The starting design was an antibody Fv set against a winged helix-turn-helix domain-containing protein from Francisella. The structures and binding effects described here were all predicted from computer models, not measured.

Target sequence: MKVSKECKNQKVFEHLNSGMTLTPAEAYREYGTMRLGAIVYDLKQKGYRIENTNPRGKYAVYKMVKFTK

Starting design: VH: EVQLVQSGAEVKKPGESLRISCKGSGYSSTGSVISWVRQMPGKGLEWMGRILLRTSRTNYSPSFQGHVTLSADKSISTAYLQWSSLKASDTAIYYCARSGINVPGAFDSWGQGTLVTVSS VL: DIQMTQSPSSLSASVGDRVTITCRASQSIISMLNWYQQKPGKAPKLLIYAATKLQSGVPSRFSGRLSGTDFTLTISSLQPEDFATYYCQQDWSDSITFGQGTKVEIK

Co-folded model of the target and the binder:
Amino acid sequence: MKVSKECKNQKVFEHLNSGMTLTPAEAYREYGTMRLGAIVYDLKQKGYRIENTNPRGKYAVYKMVKFTK
Amino acid sequence: EVQLVQSGAEVKKPGESLRISCKGSGYSSTGSVISWVRQMPGKGLEWMGRILLRTSRTNYSPSFQGHVTLSADKSISTAYLQWSSLKASDTAIYYCARSGINVPGAFDSWGQGTLVTVSS
Amino acid sequence: DIQMTQSPSSLSASVGDRVTITCRASQSIISMLNWYQQKPGKAPKLLIYAATKLQSGVPSRFSGRLSGTDFTLTISSLQPEDFATYYCQQDWSDSITFGQGTKVEIK
Repeated sequence: MKVSKECKNQKVFEHLNSGMTLTPAEAYREYGTMRLGAIVYDLKQKGYRIENTNPRGKYAVYKMVKFTK
Repeated sequence: EVQLVQSGAEVKKPGESLRISCKGSGYSSTGSVISWVRQMPGKGLEWMGRILLRTSRTNYSPSFQGHVTLSADKSISTAYLQWSSLKASDTAIYYCARSGINVPGAFDSWGQGTLVTVSS
Repeated sequence: DIQMTQSPSSLSASVGDRVTITCRASQSIISMLNWYQQKPGKAPKLLIYAATKLQSGVPSRFSGRLSGTDFTLTISSLQPEDFATYYCQQDWSDSITFGQGTKVEIK
């Protein structure tokens, strides 16, 4: 079946939810999306905490952080 | 309840290949990540890498990249650790460990360990 | 890689003693640190996650604290069954690392 924007977004979510980090290049290479920053923004709006572990670098390295409470 | 059962002890010679397994049950919580941890005789714990069972996405420790291969068969909830060519220094106990969705990276379930002995 | 330095490497204590084990991260890992207990011949067991949170089924005499990059595991009143090796482990980076371990022996 065709790969939808929702399907790509779900794969990015599953990746981040697993605790593995994700870069824009990896998201493009593995999931075919150039929109990682937008996906991360949307997830943050839904209440997920996602940190950039490379804040001074040339590209973001996103990690979902799960502190309870 | 999550349980992890590993394949049995192995005695091998240098240069031989080997694949050991870690079969899980209680995977109703999707998104499980299986890590492999080495413990050499009398030594501490060393993280080797991890695999996301749903996608087979892997992440290796730099110390083990290229020496071992992680794989999975999600249809039977099984993760694998594989060597193409064993060395005597691979003699160790190998644990698989699971991290759940709520605290990824914390190993809340462990297999019983697989002793791999590599000697001539 | 993030280096986790545990101290001491070993210690001896009497039943009832307060025991403190420290772990220092080579860089900030916020609270992404876990503690494990391993008894001889057994798999490790998770005690503390997220630096301070007690895992289900773990006795309340175990506690975790952090200050900056310094992390401590405390056993408030050492019991005979607490004879084991203890490991810290960070999960901030994709290259997960363990401390070298601290062996706790009963005098």

Residues are numbered sequentially along each chain, not by an antibody scheme. Heavy-chain Val33, Arg50, Leu52 and Pro104 gathered around target Ser18 to Met20, while heavy-chain Arg54 and Arg57 formed salt bridges with target Glu14 and Glu30. Heavy-chain Ile101 made a backbone hydrogen bond to target Lys66. Light-chain Ile30, Asp91, Trp92 and Asp94 covered a neighboring surface made of target Thr21, Thr53, Lys63, Val65 and Phe67. Each variant was built from, and compared with, the best design so far: the parent sequence.

## Heavy-chain Arg57 to His

In CDR-H2, heavy-chain Arg57 lay against target His15 and paired with Glu30. Mutating it to His made a better predicted binder, which became the parent sequence. The histidine hydrogen-bonded to target Glu30 and touched His15, Met20 and Glu26. Elsewhere, heavy-chain Ile101 gained contact with target Asn17, and heavy-chain Pro104 lost contact with target Ser18. A compact ring that both fills space and hydrogen-bonds may suit this spot better than a long, flexible cation.

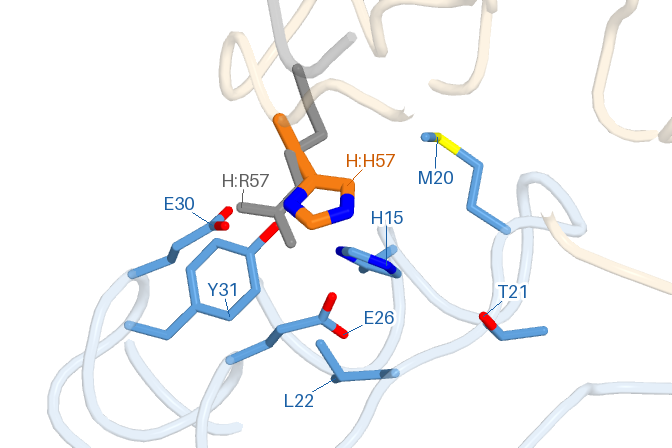
Heavy-chain Arg57 to His near target His15, Met20, Glu26 and Glu30, with the old side chain gray, the new one orange and the target blue. The close-ups each come from a single predicted structure, whose polar contacts are dashed; the text counts only contacts that most of the models share.

## Heavy-chain Pro104 to Leu

Heavy-chain Pro104, in CDR-H3, rested on target Lys66. With Leu in its place, computed binding went down sharply, and the variant could not be placed reliably on the target. Proline restricts the backbone, so the mutation may have loosened the loop as well as adding bulk.

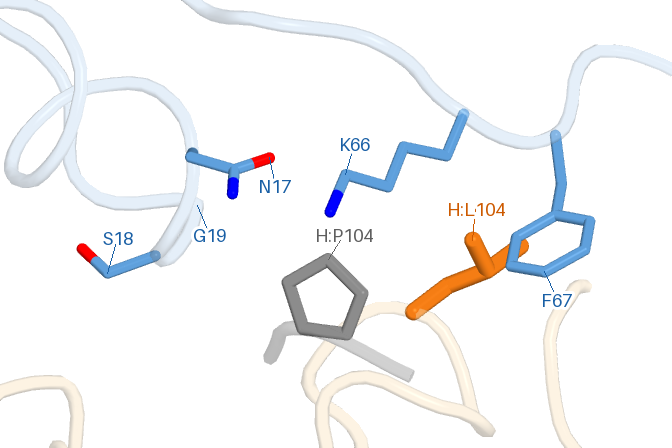
Heavy-chain Pro104 to Leu, overlaid on the parent's pose near target Ser18, Gly19 and Lys66.

## Heavy-chain Asn59 to Gly, light-chain Trp92 to Arg

Heavy-chain Asn59, which touched target Met20, became Gly, and light-chain Trp92, which lay across target Thr53 and Lys63, became Arg. This was a much poorer predicted binder, with no dependable binding arrangement. Trading a broad aromatic ring for a positive charge beside a lysine could be costly, but so could removing a side chain next to the methionine.

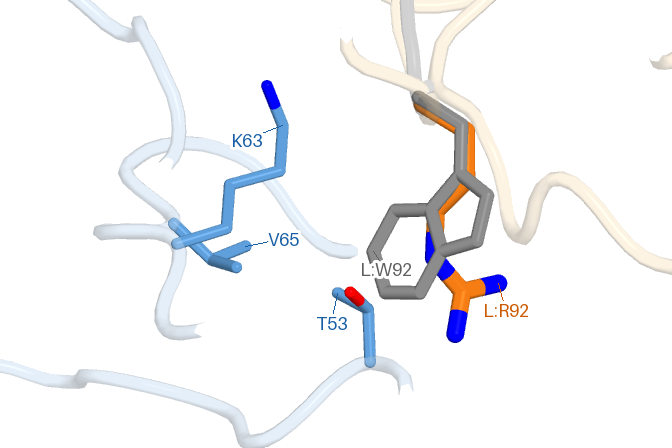
Light-chain Trp92 to Arg, overlaid on the parent's pose near target Thr53, Lys63 and Val65.

## Heavy-chain Leu52 to His

Heavy-chain Leu52 sat in CDR-H2 against target His15 and Met20. Changing it to His sent computed binding far down and left the complex's geometry uncertain. A flat, polar ring probably could not reproduce leucine's nonpolar fit against the methionine.

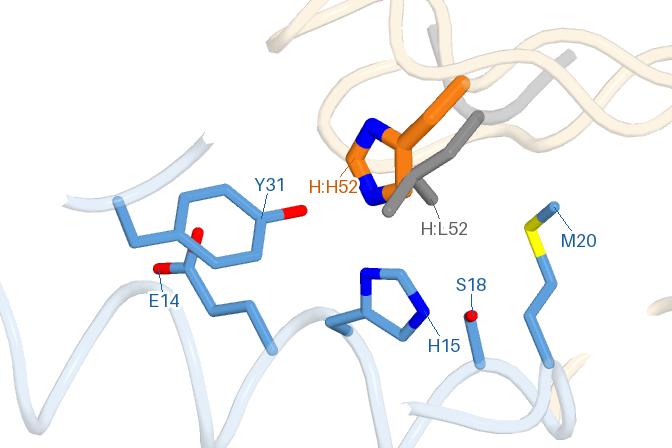
Heavy-chain Leu52 to His, overlaid on the parent's pose near target His15, Ser18 and Met20.

## Heavy-chain Ile101 to Pro

This CDR-H3 mutation put Pro at heavy-chain Ile101, which touched target Asn17 and made a backbone hydrogen bond to Lys66. Computed binding was essentially unchanged, and the parent sequence stayed. Proline kept the hydrogen bond but gave up the contact with target Asn17, suggesting that the backbone mattered more here than the side chain.

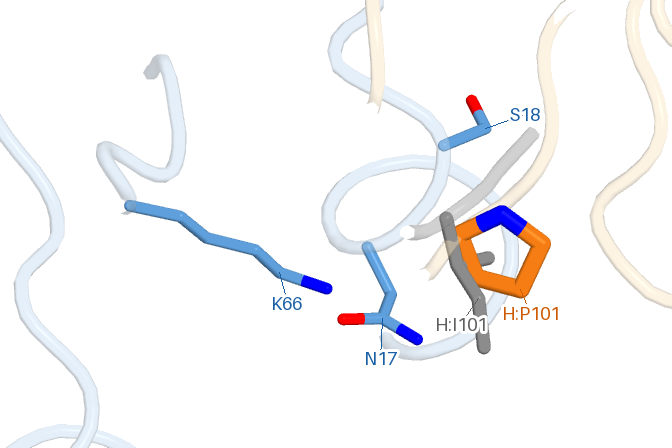
Heavy-chain Ile101 to Pro beside target Asn17, Ser18 and Lys66.

## Heavy-chain Leu52 to Pro, light-chain Ser31 to Thr

Heavy-chain Leu52, the neighbor of target His15 and Met20, became Pro. Alongside it, light-chain Ser31, which hydrogen-bonded to the backbone of target Phe67, became Thr. The pair gave a far poorer predicted binder whose position on the target was unresolved. Threonine retains a hydroxyl, while proline shortens the side chain and constrains the backbone, so proline is the likelier cause, though this variant could not separate them.

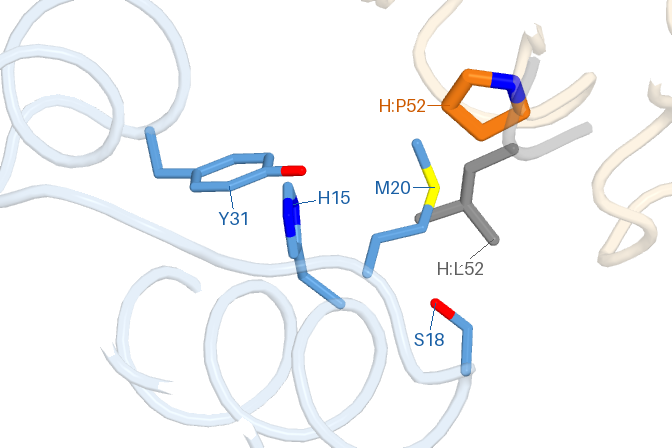
Heavy-chain Leu52 to Pro, overlaid on the parent's pose near target His15 and Met20.

## Heavy-chain Arg50 to Ala

At the start of CDR-H2, heavy-chain Arg50 leaned on target Met20. Computed binding went down steeply when it was trimmed to Ala, and no trustworthy pose emerged. Arginine offers a long packing surface as well as a charge, and a methyl group probably could not reach far enough to replace it.

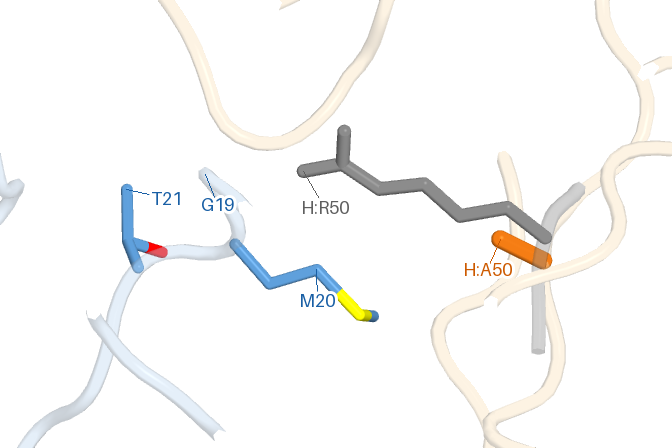
Heavy-chain Arg50 to Ala, overlaid on the parent's pose near target Gly19, Met20 and Thr21.

## Light-chain Ala50 to Leu

Light-chain Ala50, in CDR-L2, met the ring of target Phe67. The Leu variant was a poorer predicted binder and was set aside. Leucine lost that contact and only grazed target Lys66, while heavy-chain Leu52 came away from target Met20. The larger side chain may have shifted the whole Fv.

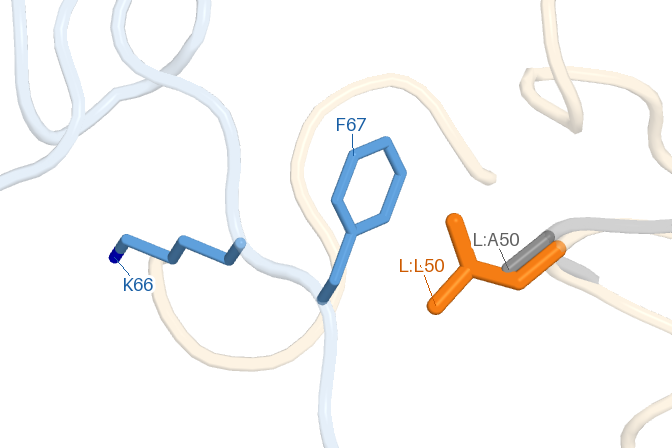
Light-chain Ala50 to Leu beside target Lys66 and Phe67.

## Heavy-chain Arg54 to Ser, light-chain Ile30 to Leu

Heavy-chain Arg54, the salt-bridge partner of target Glu14, became Ser, and light-chain Ile30, which touched target Val65, became Leu. Computed binding went up, and both mutations entered the parent sequence. The serine hydrogen-bonded to target Glu14, and heavy-chain Thr30 now touched that glutamate too. The leucine made no consistent contact. A short hydroxyl may have let the heavy chain settle closer, but neither mutation was tested alone.

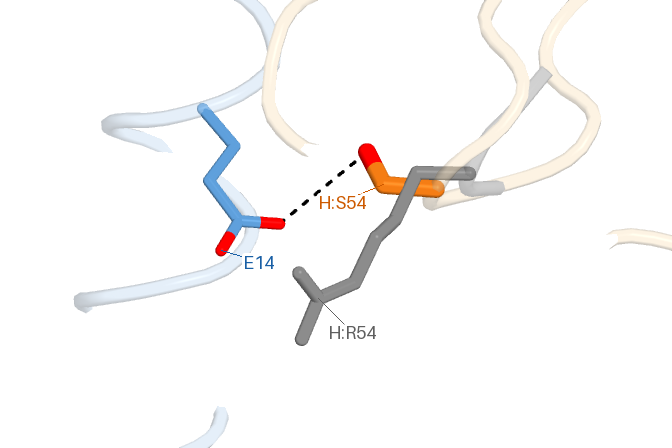
Heavy-chain Arg54 to Ser beside target Glu14.

## Light-chain Met32 to Val

In CDR-L1, light-chain Met32 ran alongside target Lys63. With Val there, computed binding went down. Valine hardly reached the lysine, which formed a salt bridge with light-chain Asp91. However, light-chain Asp94 lost its hydrogen bonds to target Thr21, and heavy-chain Thr30 lost contact with target Glu14. Those losses may have outweighed the new charge pair.

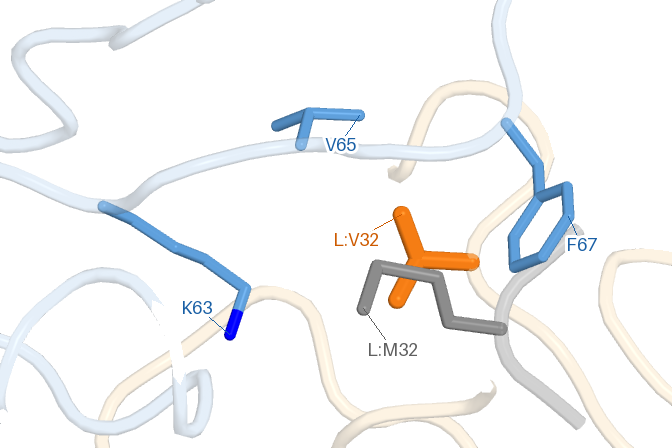
Light-chain Met32 to Val near target Lys63, Val65 and Phe67.

## Heavy-chain Ser54 to His

Heavy-chain Ser54, hydrogen-bonded to target Glu14, was next mutated to His. The result was a much poorer predicted binder. Histidine only brushed the glutamate, and heavy-chain Thr30 lost touch with it. Hydrogen bonds from heavy-chain Thr55 to target Tyr31 and from light-chain Asp94 to the target Thr21 backbone also disappeared. Both flexible arginine and small serine had engaged the glutamate, so the rigid ring was perhaps the wrong shape.

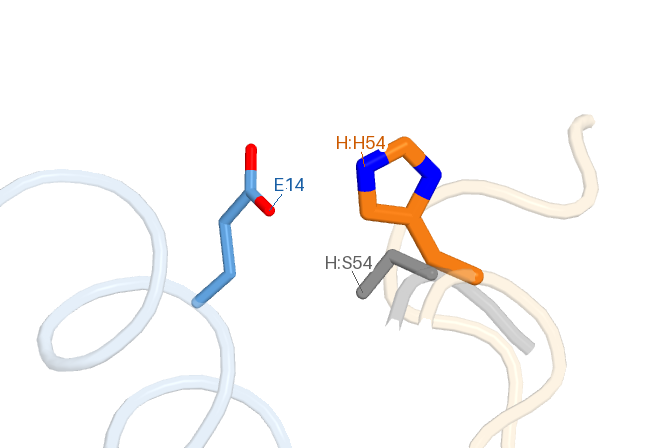
Heavy-chain Ser54 to His beside target Glu14.

## Heavy-chain Arg50 to Leu

This variant placed Leu at heavy-chain Arg50, against target Met20. Computed binding went far down, and the model found no convincing way to seat the Fv. Although leucine is usually a good partner for methionine, it fared as badly as alanine had. Arginine's reach or its polar tip therefore seemed to matter.

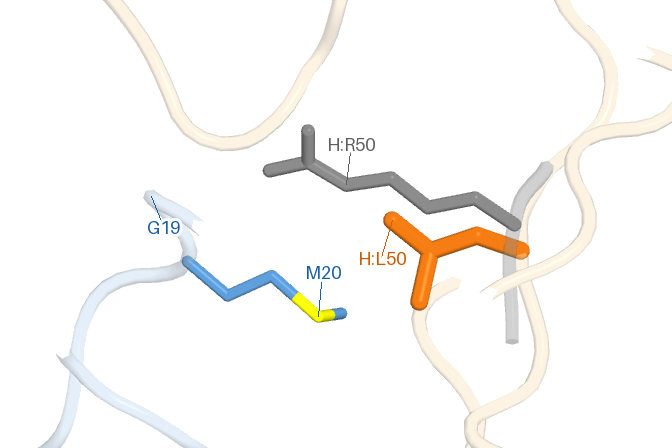
Heavy-chain Arg50 to Leu, overlaid on the parent's pose near target Gly19 and Met20.

## Light-chain Met32 to Asn

Light-chain Met32, still lying along target Lys63, was changed to Asn. This better predicted binder became the parent sequence. Asparagine made only faint contact with the lysine, but light-chain Trp92 now also reached target Val65. Since valine had shortened the side chain too, size alone cannot explain the gain. A polar group without valine's branching near the backbone may have helped the neighboring loop settle.

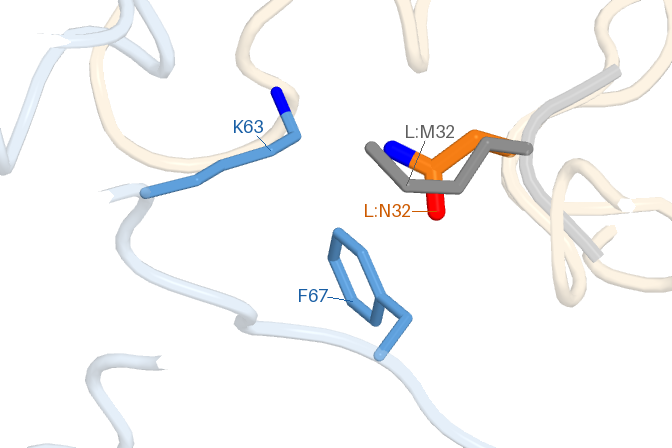
Light-chain Met32 to Asn near target Lys63 and Phe67.

## Heavy-chain Thr30 to His and Asn102 to Asp

Heavy-chain Thr30, now only skimming target Glu14, became His, and heavy-chain Asn102, at the fringe of target Phe67, became Asp. Computed binding held about level, so neither was kept. The histidine hydrogen-bonded to the glutamate, while the aspartate stayed peripheral. An exposed hydrogen bond competes with water and may add little, though the two mutations could also have offset each other.

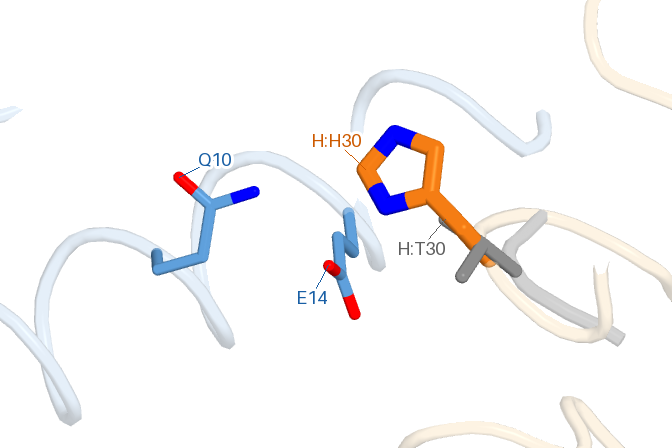
Heavy-chain Thr30 to His near target Gln10 and Glu14.

## Heavy-chain Val33 to Leu

Heavy-chain Val33, in CDR-H1, sat against target Met20. Lengthening it to Leu produced a far poorer predicted binder. Leucine touched both target Ser18 and Met20, but light-chain Trp92 lost its contact with target Val65. Extra bulk in the middle of the interface may have pushed the partners out of alignment.

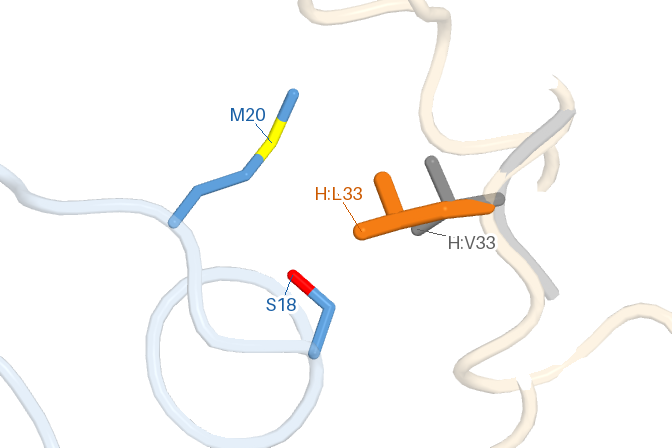
Heavy-chain Val33 to Leu beside target Ser18 and Met20.

## Heavy-chain Val33 to Lys and Thr55 to Val

Here heavy-chain Val33, beside target Met20, became Lys, and heavy-chain Thr55, which nestled against target Tyr31 and hydrogen-bonded to it, became Val. Computed binding went down heavily, leaving no reliable pose. Lysine brought length and charge to a seemingly tight, nonpolar site, and valine removed a hydrogen-bonding hydroxyl. Either or both could have been responsible.

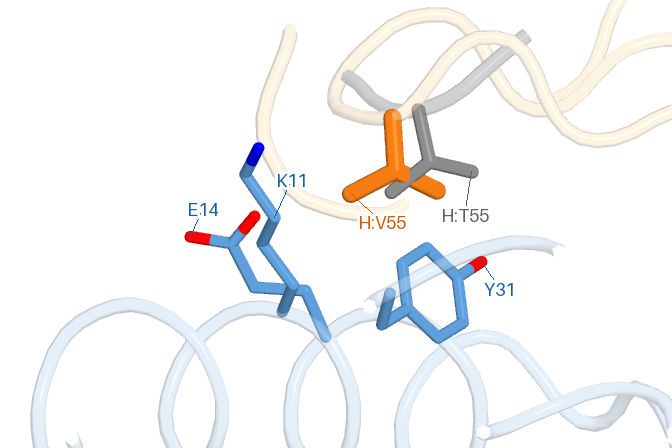
Heavy-chain Thr55 to Val, overlaid on the parent's pose near target Lys11, Glu14 and Tyr31.

## Heavy-chain Leu52 to Phe

Phe was tried at heavy-chain Leu52, next to target His15 and Met20. The variant was a much poorer predicted binder, and its placement was again uncertain. Taken with the His and Pro variants, this suggests that the site depended on leucine's size and shape as well as its hydrophobicity.

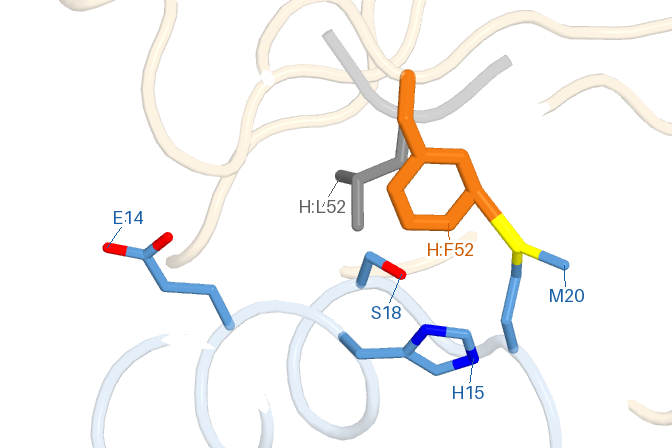
Heavy-chain Leu52 to Phe, overlaid on the parent's pose near target His15, Ser18 and Met20.

## Heavy-chain Val103 to Pro, light-chain Asn32 to Asp

Heavy-chain Val103, which grazed target Phe67, became Pro, and light-chain Asn32, marginally in touch with target Lys63, became Asp. Computed binding barely moved, and the parent sequence was retained. Proline made no lasting contact, and aspartate formed no salt bridge with the lysine. Light-chain Trp92 lost target Val65 without an evident penalty, so that contact may not explain the earlier gain from asparagine.

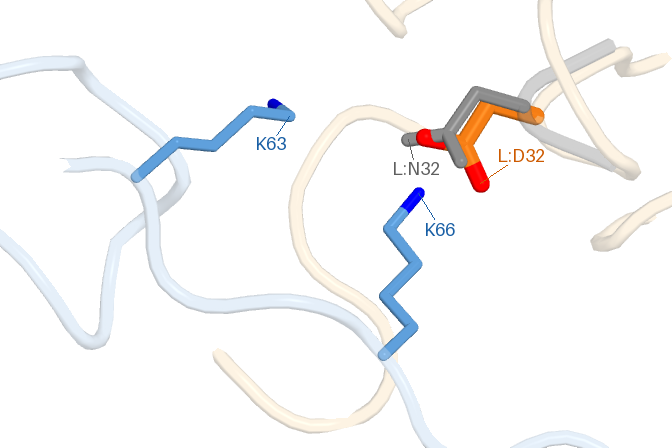
Light-chain Asn32 to Asp near target Lys63 and Lys66.

## What this target wants

The best design carried heavy-chain Arg54 to Ser and Arg57 to His, plus light-chain Ile30 to Leu and Met32 to Asn. It was a far better predicted binder than the start, with a confidently modelled interface.

Final design: VH: EVQLVQSGAEVKKPGESLRISCKGSGYSSTGSVISWVRQMPGKGLEWMGRILLSTSHTNYSPSFQGHVTLSADKSISTAYLQWSSLKASDTAIYYCARSGINVPGAFDSWGQGTLVTVSS VL: DIQMTQSPSSLSASVGDRVTITCRASQSILSNLNWYQQKPGKAPKLLIYAATKLQSGVPSRFSGRLSGTDFTLTISSLQPEDFATYYCQQDWSDSITFGQGTKVEIK

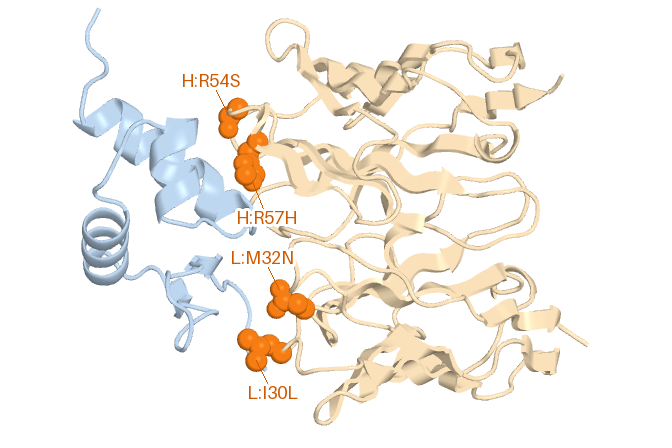
The whole final complex, with the target pale blue, the binder pale orange and the side chains that differ from the start as orange spheres.

The predictions favor a close fit around target Met20, supplied by heavy-chain Val33, Arg50 and Leu52, with heavy-chain Pro104 against target Ser18 and Lys66. Every variant that altered one of these binder residues was a much poorer predicted binder.

Around that core, they favor compact polar side chains: heavy-chain His57 at target Glu30 and, with less certainty because it arrived in a pair, heavy-chain Ser54 at target Glu14. Neither glutamate needed a salt bridge. Heavy-chain Thr55 offered a hydroxyl to target Tyr31, while heavy-chain position 101 seemed to work mainly through its backbone.

On the light chain, the predictions favor small Ala50 against target Phe67, which light-chain Tyr49 and Lys53 also touched, and polar Asn32 near target Lys63. The best design also kept aromatic light-chain Trp92 across target Thr53, Lys63 and Val65, and hydrogen bonds from light-chain Ser31 and Asp94 to target Phe67 and Thr21, though their individual contributions were not isolated.

The changes to avoid, on these predictions, are extra bulk at heavy-chain 33 or light-chain 50, rings at heavy-chain 52 or 54, short nonpolar replacements for heavy-chain Arg50, leucine at heavy-chain 104 and valine at light-chain 32.